The target was UspA from Rhodobacterales.

Target sequence: MFNNITIGIDGSDHCWRALVIACDLAQRYTAQVHIIHVPEIPPSAMAMGVGAIDVPVDMEQIMRAGQAIMADAATRAREHGIEPSSQIVRLGIPSTEIIQVVESTGSDLVVTGRRGRGGVASLLLGSTSQKIAHDAPCACLTVK

Starting binder sequence: SIEDQTEYSYDPNGRGVVKAQIDPDVYLYLKNMKSRAAARARVKEIYPVLMPIMRRVDAEENQ

Structure prediction before any mutation:
Amino acid sequence: MFNNITIGIDGSDHCWRALVIACDLAQRYTAQVHIIHVPEIPPSAMAMGVGAIDVPVDMEQIMRAGQAIMADAATRAREHGIEPSSQIVRLGIPSTEIIQVVESTGSDLVVTGRRGRGGVASLLLGSTSQKIAHDAPCACLTVK
Amino acid sequence: SIEDQTEYSYDPNGRGVVKAQIDPDVYLYLKNMKSRAAARARVKEIYPVLMPIMRRVDAEENQ
């Protein structure tokens, strides 16, 4: 049924539930698993230019933190019997980058956490997961 | 039932889209469905695979 599954992670507790579900599906269908993480850029790190909002951006530190999140994800996938076929840390707009990975890997399912850290379900609708659910060219599973 | 938790619609290109609530926390979206019947068949194929997985994952979370 599924041959290639992309799982989007953000390091939140809710994304690990999504990861376990994706791994169980991959075992059931003997699917390849592709893990993507798009690091968040802190608001202070987004200030580039002149004036009071000029803050240096340490993109190497952002990428190192993202790689640490990916290493955790890969460890968890292996604990659930899955060797990831791809481990992708990419800067950009999360929904755009995740959809690009879906397309480049030929994924027929994308799995995402529906919400990130700490949100009330009715008040914190994950715009990234909604965009993926509507715009991805394949089946989508959103997990809260 | 899963049919009561399933919405069928069409995207701007006239292609069938399904949104199925598998449980309170999990939604399945299917794209480019040729018909309502094809969409229903696909959901019925996936649902019995997902439900045992969801129940096991939920049980582990509550431990």

Every structure and binding outcome below was predicted by a model, not measured.

## Mutant 1: Y29A

Y29A, in the binder's third strand, made predicted binding far weaker than that of the starting design, which remained the parent. Binder Tyr29 had rested against target Ala133, Cys140 and Thr142, with a backbone hydrogen bond to Cys140. With alanine, the model could not place the binder reliably. Alanine can form the same backbone bond, so the missing ring was the likely cause.

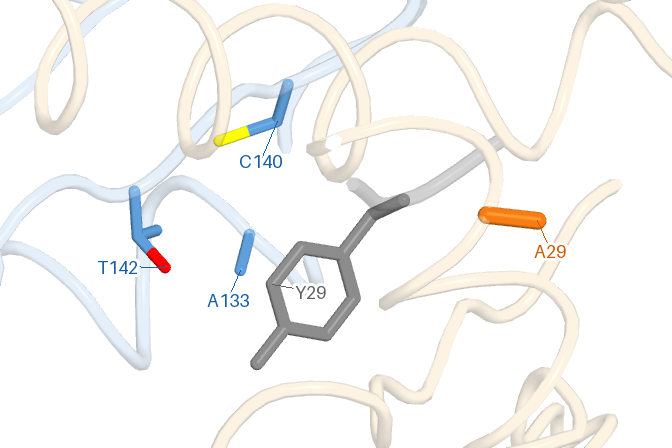
Y29A laid onto the parent's pose, with the old side chain in gray, the new one in orange, and target Ala133, Cys140 and Thr142 in blue. Dashes in these pictures mark polar contacts in a single prediction; the text counts only contacts that most of the models share.

## Mutant 2: D58K

With D58K, in the binder's helix, the modelled interface improved, and this mutant became the parent. Asp58 had formed a salt bridge with target Arg17, which the lysine only grazed. Elsewhere, binder Asp25 gained a salt bridge to Arg17, and binder Glu61 stopped packing against that arginine.

Giving up a charge pair would usually seem costly. One possible reading is that it freed Arg17 to pair with the binder's loop, an arrangement that suited the complex better.

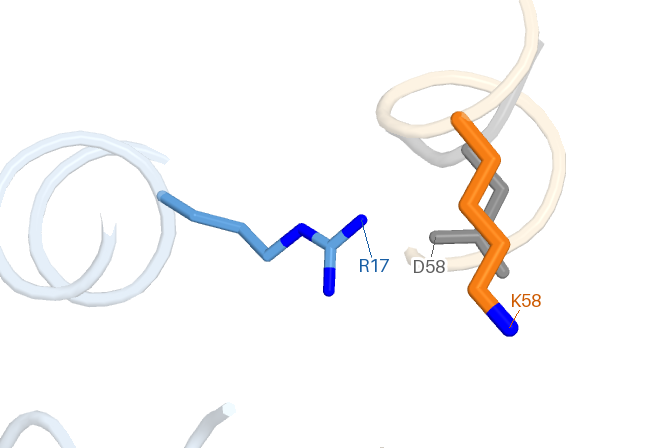
D58K beside target Arg17.

## Mutant 3: K31L

The third-strand replacement K31L came out far behind the parent in the prediction and was dropped. Lys31 had donated hydrogen bonds to the backbone of target Ala133 and Ala136 and lain against Cys138. Leucine instead touched target Ala133 and His134. Binder Leu30 gained contact with target Ala139, while binder Tyr29 lost its packing against Cys140.

A target helix ends here, and helix ends of this kind expose carbonyl oxygens that suit a lysine's amino group. Leucine's side chain has no donor, which probably explained the loss.

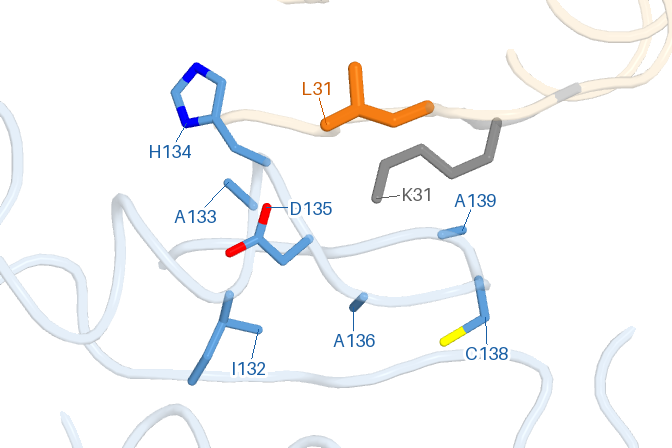
K31L with target Ile132, Ala133, His134, Asp135, Ala136, Cys138 and Ala139.

## Mutant 4: Y29L+I46L

By the model, Y29L+I46L was less likely to bind than the parent, and neither replacement was kept. In the binder's strand, Leu29 preserved the backbone bond to target Cys140 and the packing against Ala133 and Cys140, but no longer reached Thr142. In the helix, Leu46 met target Phe2 just as isoleucine had.

The shorter reach at position 29 was a plausible cause, consistent with the alanine result, although the effects of the two replacements could not be separated.

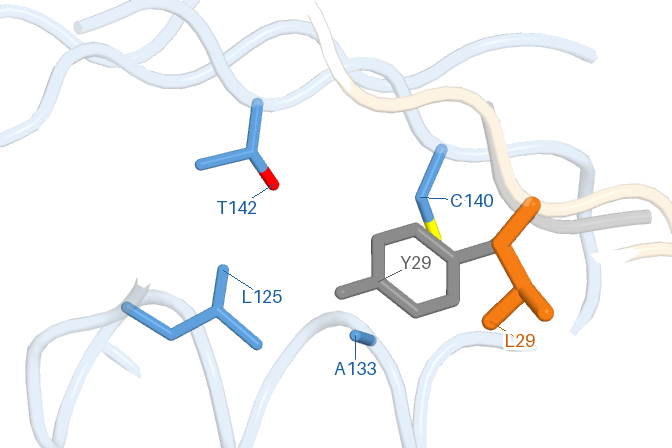
Y29L with target Leu125, Ala133, Cys140 and Thr142.

## Mutant 5: K31Y

K31Y had a strongly negative predicted effect, so the parent kept its lysine. Like leucine, tyrosine lay against target Ala133 and His134 and gave up the hydrogen bonds to the Ala133 and Ala136 backbone. Binder Tyr29 again lost its packing against target Cys140, while binder Leu30 and Ile46 picked up target Ala139 and Met1, respectively.

An aliphatic and an aromatic side chain had now behaved alike, suggesting that nonpolar contact could not stand in for lysine's polar bonds.

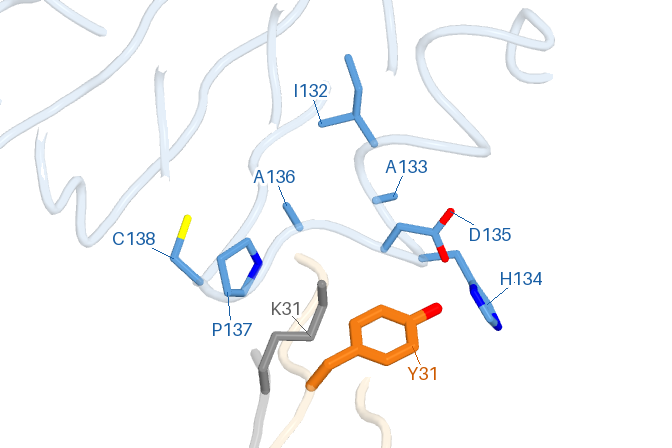
K31Y with the target stretch from Ile132 to Cys138.

## Mutant 6: I46P

The modelled interface deteriorated sharply with I46P, which was discarded. Binder Ile46 had contacted target Phe2, whereas proline contacted Met1, and binder Lys31 gained a hydrogen bond to the backbone of target His134.

These shifts hardly accounted for so large a loss. Proline lacks the amide hydrogen used in helical bonding, so it may have distorted the helix that presented much of the binder's interface.

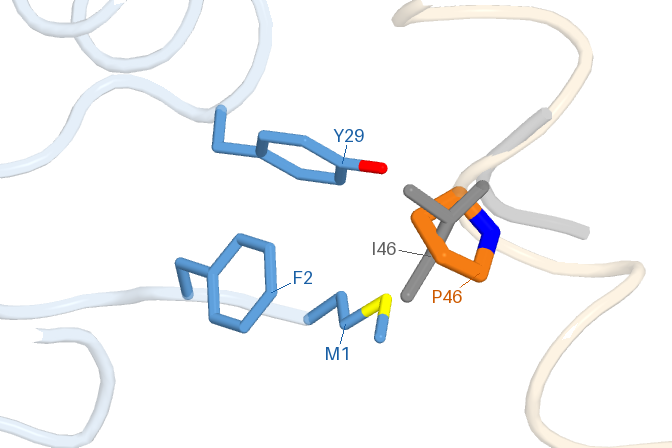
I46P with target Met1, Phe2 and Tyr29.

## Mutant 7: V18A+Y27T

Predicted binding was stronger with V18A+Y27T, and the pair was carried forward as the new parent. Position 18, in the binder's second strand, had no lasting target contact with either side chain. In the third strand, Thr27 kept the backbone hydrogen bond to target Thr142 but lost the tyrosine's contact with Arg114.

The contacts did not explain the gain. Threonine's branched side chain favors strand geometry, which may have helped, but neither replacement was tested alone.

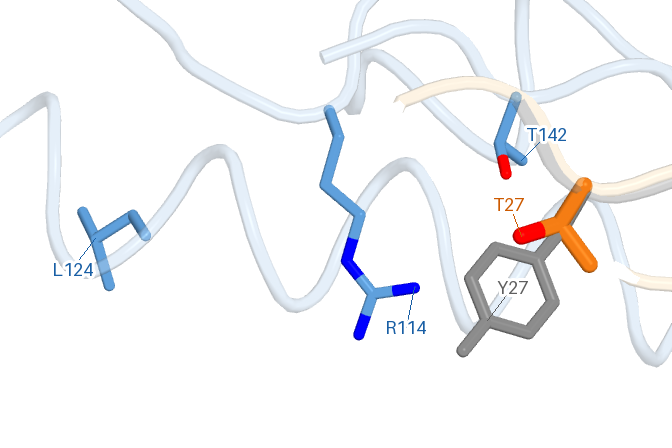
Y27T with target Arg114, Leu124 and Thr142.

## Mutant 8: S9T

S9T left predicted binding essentially unchanged and was not adopted. Neither serine nor threonine at this site in the binder's first strand made steady contact with the target. The replacement kept a hydroxyl and added only a methyl group, a modest change that the fold apparently tolerated.

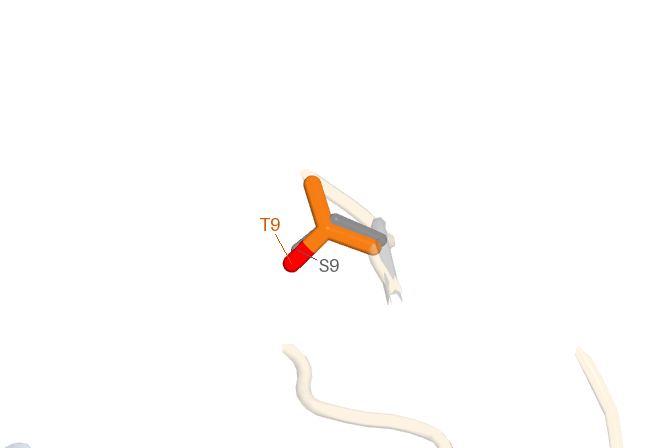
S9T, with no target residue near enough to be drawn.

## Mutant 9: I53N

The helix replacement I53N was less likely to bind, by the model, and the parent stood. Ile53 had nestled against Ile21, Asp24 and Leu25 on a target helix, but asparagine made no persistent contact there. Binder Ile46 gained packing against target Phe2, and binder Glu45 lost it against Met1.

A polar amide is a poor match for isoleucine and leucine side chains, so the setback probably reflected lost hydrophobic packing between the helices.

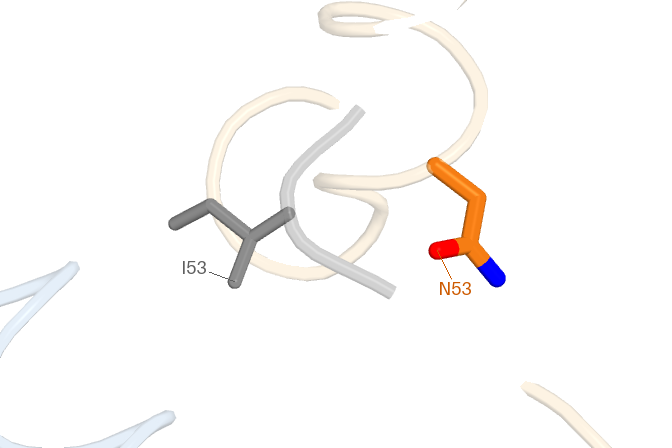
I53N, with the parent binder laid onto the new pose and no target residue close enough to draw.

## Mutant 10: Y10P

Y10P came out about level with the parent in the prediction, and the parent was retained. Position 10 lay in a binder loop and did not engage the target before or after. The contrast with I46P suggested that proline's cost depended on its setting, since loops often accommodate its restricted backbone more easily than helices do.

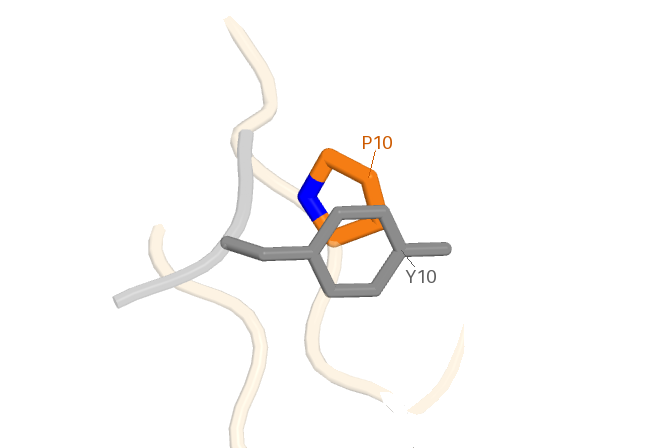
Y10P, with no target residue within drawing range.

## Mutant 11: L30E+K58N+E61D

With L30E+K58N+E61D, predicted binding was much weaker, and all three were left behind. In the binder's third strand, Glu30 only brushed target Ala139, as leucine had. In the helix, Asn58 made a hydrogen bond to target Arg17 in place of lysine's glancing contact, and Asp61 kept the salt bridge to that arginine.

Nothing in these contacts explained the drop. A charge at position 30 might have disturbed the binder's own packing, but no single replacement could be blamed.

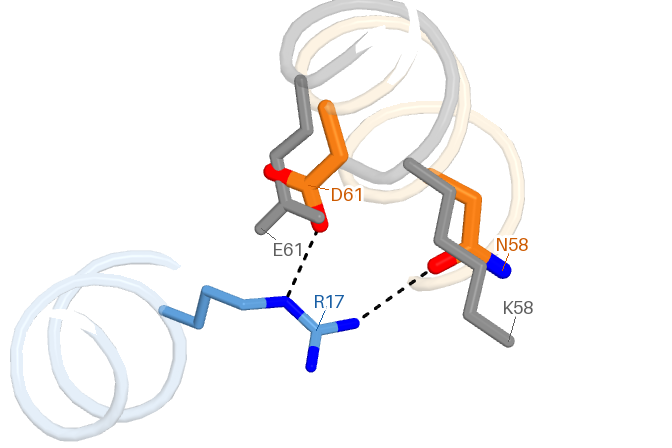
K58N and E61D beside target Arg17.

## Mutant 12: D25E

The predicted effect of D25E was neutral, so aspartate stayed in the parent. From the loop before the binder's third strand, both residues formed a salt bridge with target Arg17, lay against Lys144 and shared a backbone hydrogen bond with it. The site seemed to accept either length of acidic side chain.

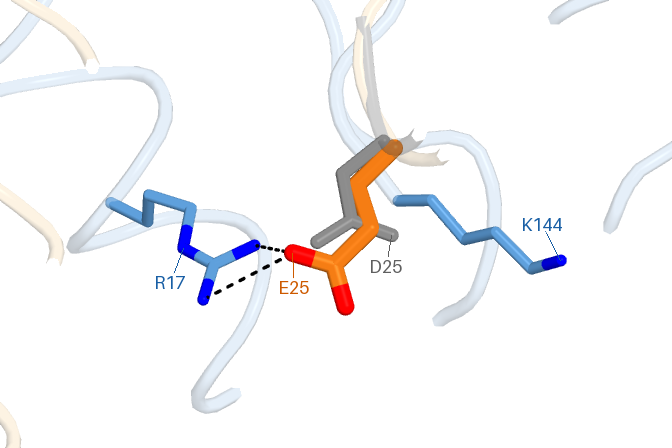
D25E with target Arg17 and Lys144.

## Mutant 13: Y10P+R40L+M54I

Y10P+R40L+M54I came out ahead in the prediction and became the parent. Binder positions 10, in a loop, and 40, in the helix, had no steady target contact in either design. Further along the helix, Met54 had packed against target Ile21, which Ile54 only skimmed. Binder Lys58 now lay against target Arg17, bringing like charges close together.

These contacts offered no clear reason for the gain. Y10P alone had been neutral, which pointed toward the helix replacements or the combination, perhaps acting through the binder's own structure.

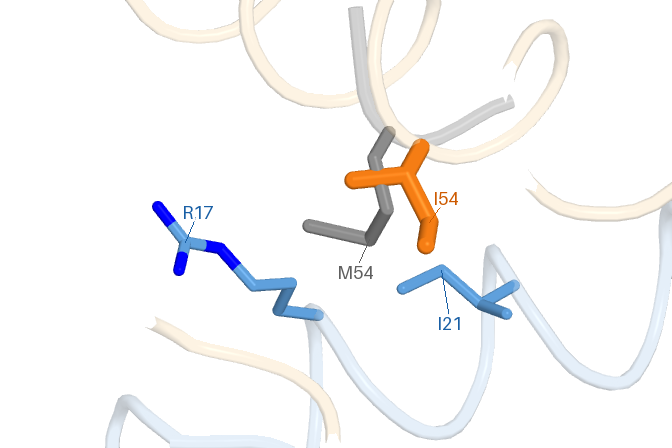
M54I with target Arg17 and Ile21.

## Mutant 14: Q21Y

By the model, Q21Y was about as likely to bind as the parent, and it was not kept. Gln21, in the binder's second strand, had made marginal contact with target Arg114, and tyrosine found no steady partner. An aromatic ring can stack against arginine, but no such pairing appeared here.

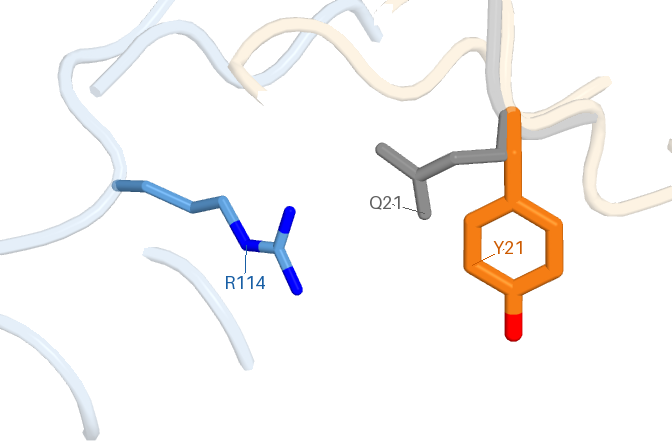
Q21Y near target Arg114.

## Mutant 15: V57H

The modelled interface neither improved nor deteriorated appreciably with V57H, and valine was retained. From the binder's helix, Val57 had touched target Val20 and Ile21. Histidine kept Val20, lost Ile21 and formed a hydrogen bond to target Asp24, while binder Lys58 stopped packing against Arg17. The new polar bond may have roughly offset the lost packing.

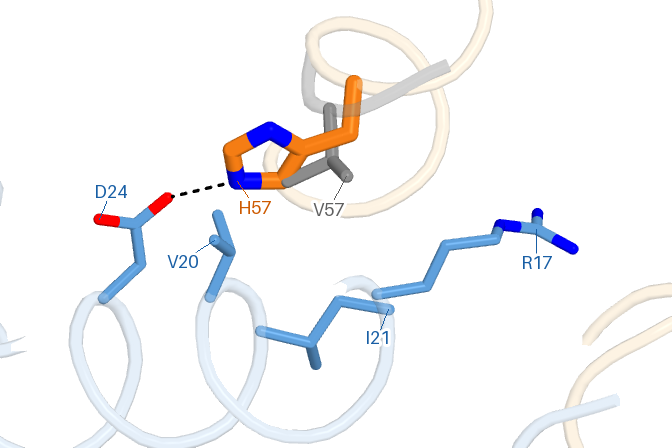
V57H with target Arg17, Val20, Ile21 and Asp24.

## Mutant 16: T27V

T27V made no real difference to predicted binding, leaving the parent in place. Valine kept the backbone hydrogen bond from the binder's third strand to target Thr142. Valine resembles threonine in shape and strand preference but has no hydroxyl, so that group was probably dispensable.

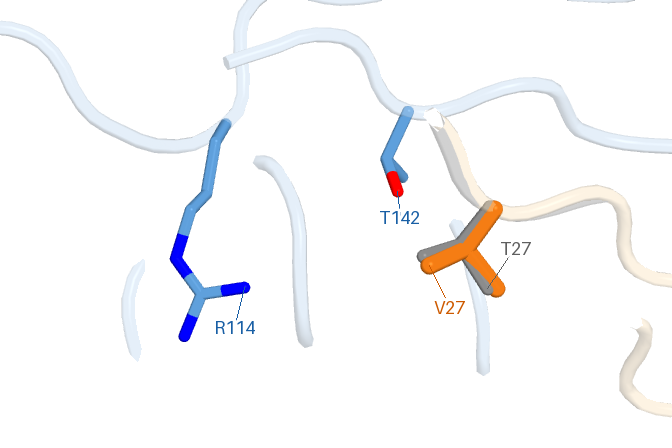
T27V with target Arg114 and Thr142.

## The final design and the target's preferences

The best design overall was mutant 13, which differed from the start by Y10P+V18A+Y27T+R40L+M54I+D58K. Its predicted binding was far stronger than the starting design's, and its interface was modelled with confidence.

Final binder sequence: SIEDQTEYSPDPNGRGVAKAQIDPDVTLYLKNMKSRAAALARVKEIYPVLMPIIRRVKAEENQ

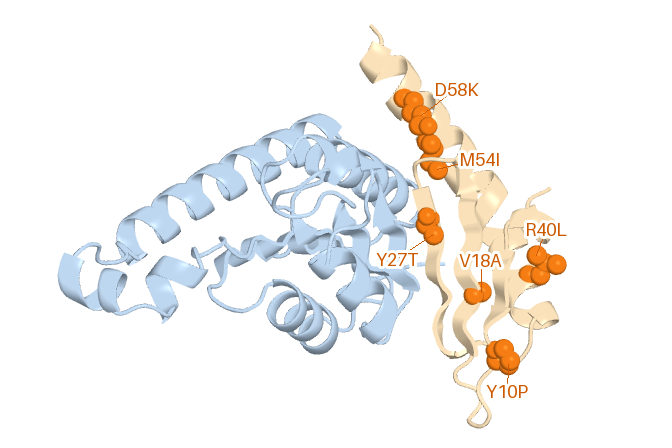
The whole final complex, with the target in pale blue, the binder in pale orange and the side chains that differ from the start as orange spheres.

The predictions favored a binder whose third strand and preceding loop paired with the target's last strand and terminal residue. Backbone hydrogen bonds joined binder positions 25, 27 and 29 to target Lys144, Thr142 and Cys140, while nonpolar Val26 and Leu28 covered target Leu141. Tyrosine fared best among the residues tried at 29, as did lysine at 31, where it bonded to the end of a target helix. Either acidic residue served at 25, opposite target Arg17, and a small branched residue was enough at 27.

On the binder's helix, the favored design presented a hydrophobic face. Ile46 met target Phe2, Val49 met target Arg28 and Tyr29, Leu50 met Leu25 and Leu141, and Ile53 met Ile21 and Leu25. Position 57 accepted valine or histidine. Binder Arg56 and Glu61 added salt bridges to target Asp24 and Arg17, yet lysine was preferred to aspartate at 58, so charge matching alone was an unreliable guide.

The predictions argued against shrinking binder Tyr29 to alanine, trading Lys31 for leucine or tyrosine, putting proline at helix position 46, placing a polar amide at 53, or combining L30E+K58N+E61D.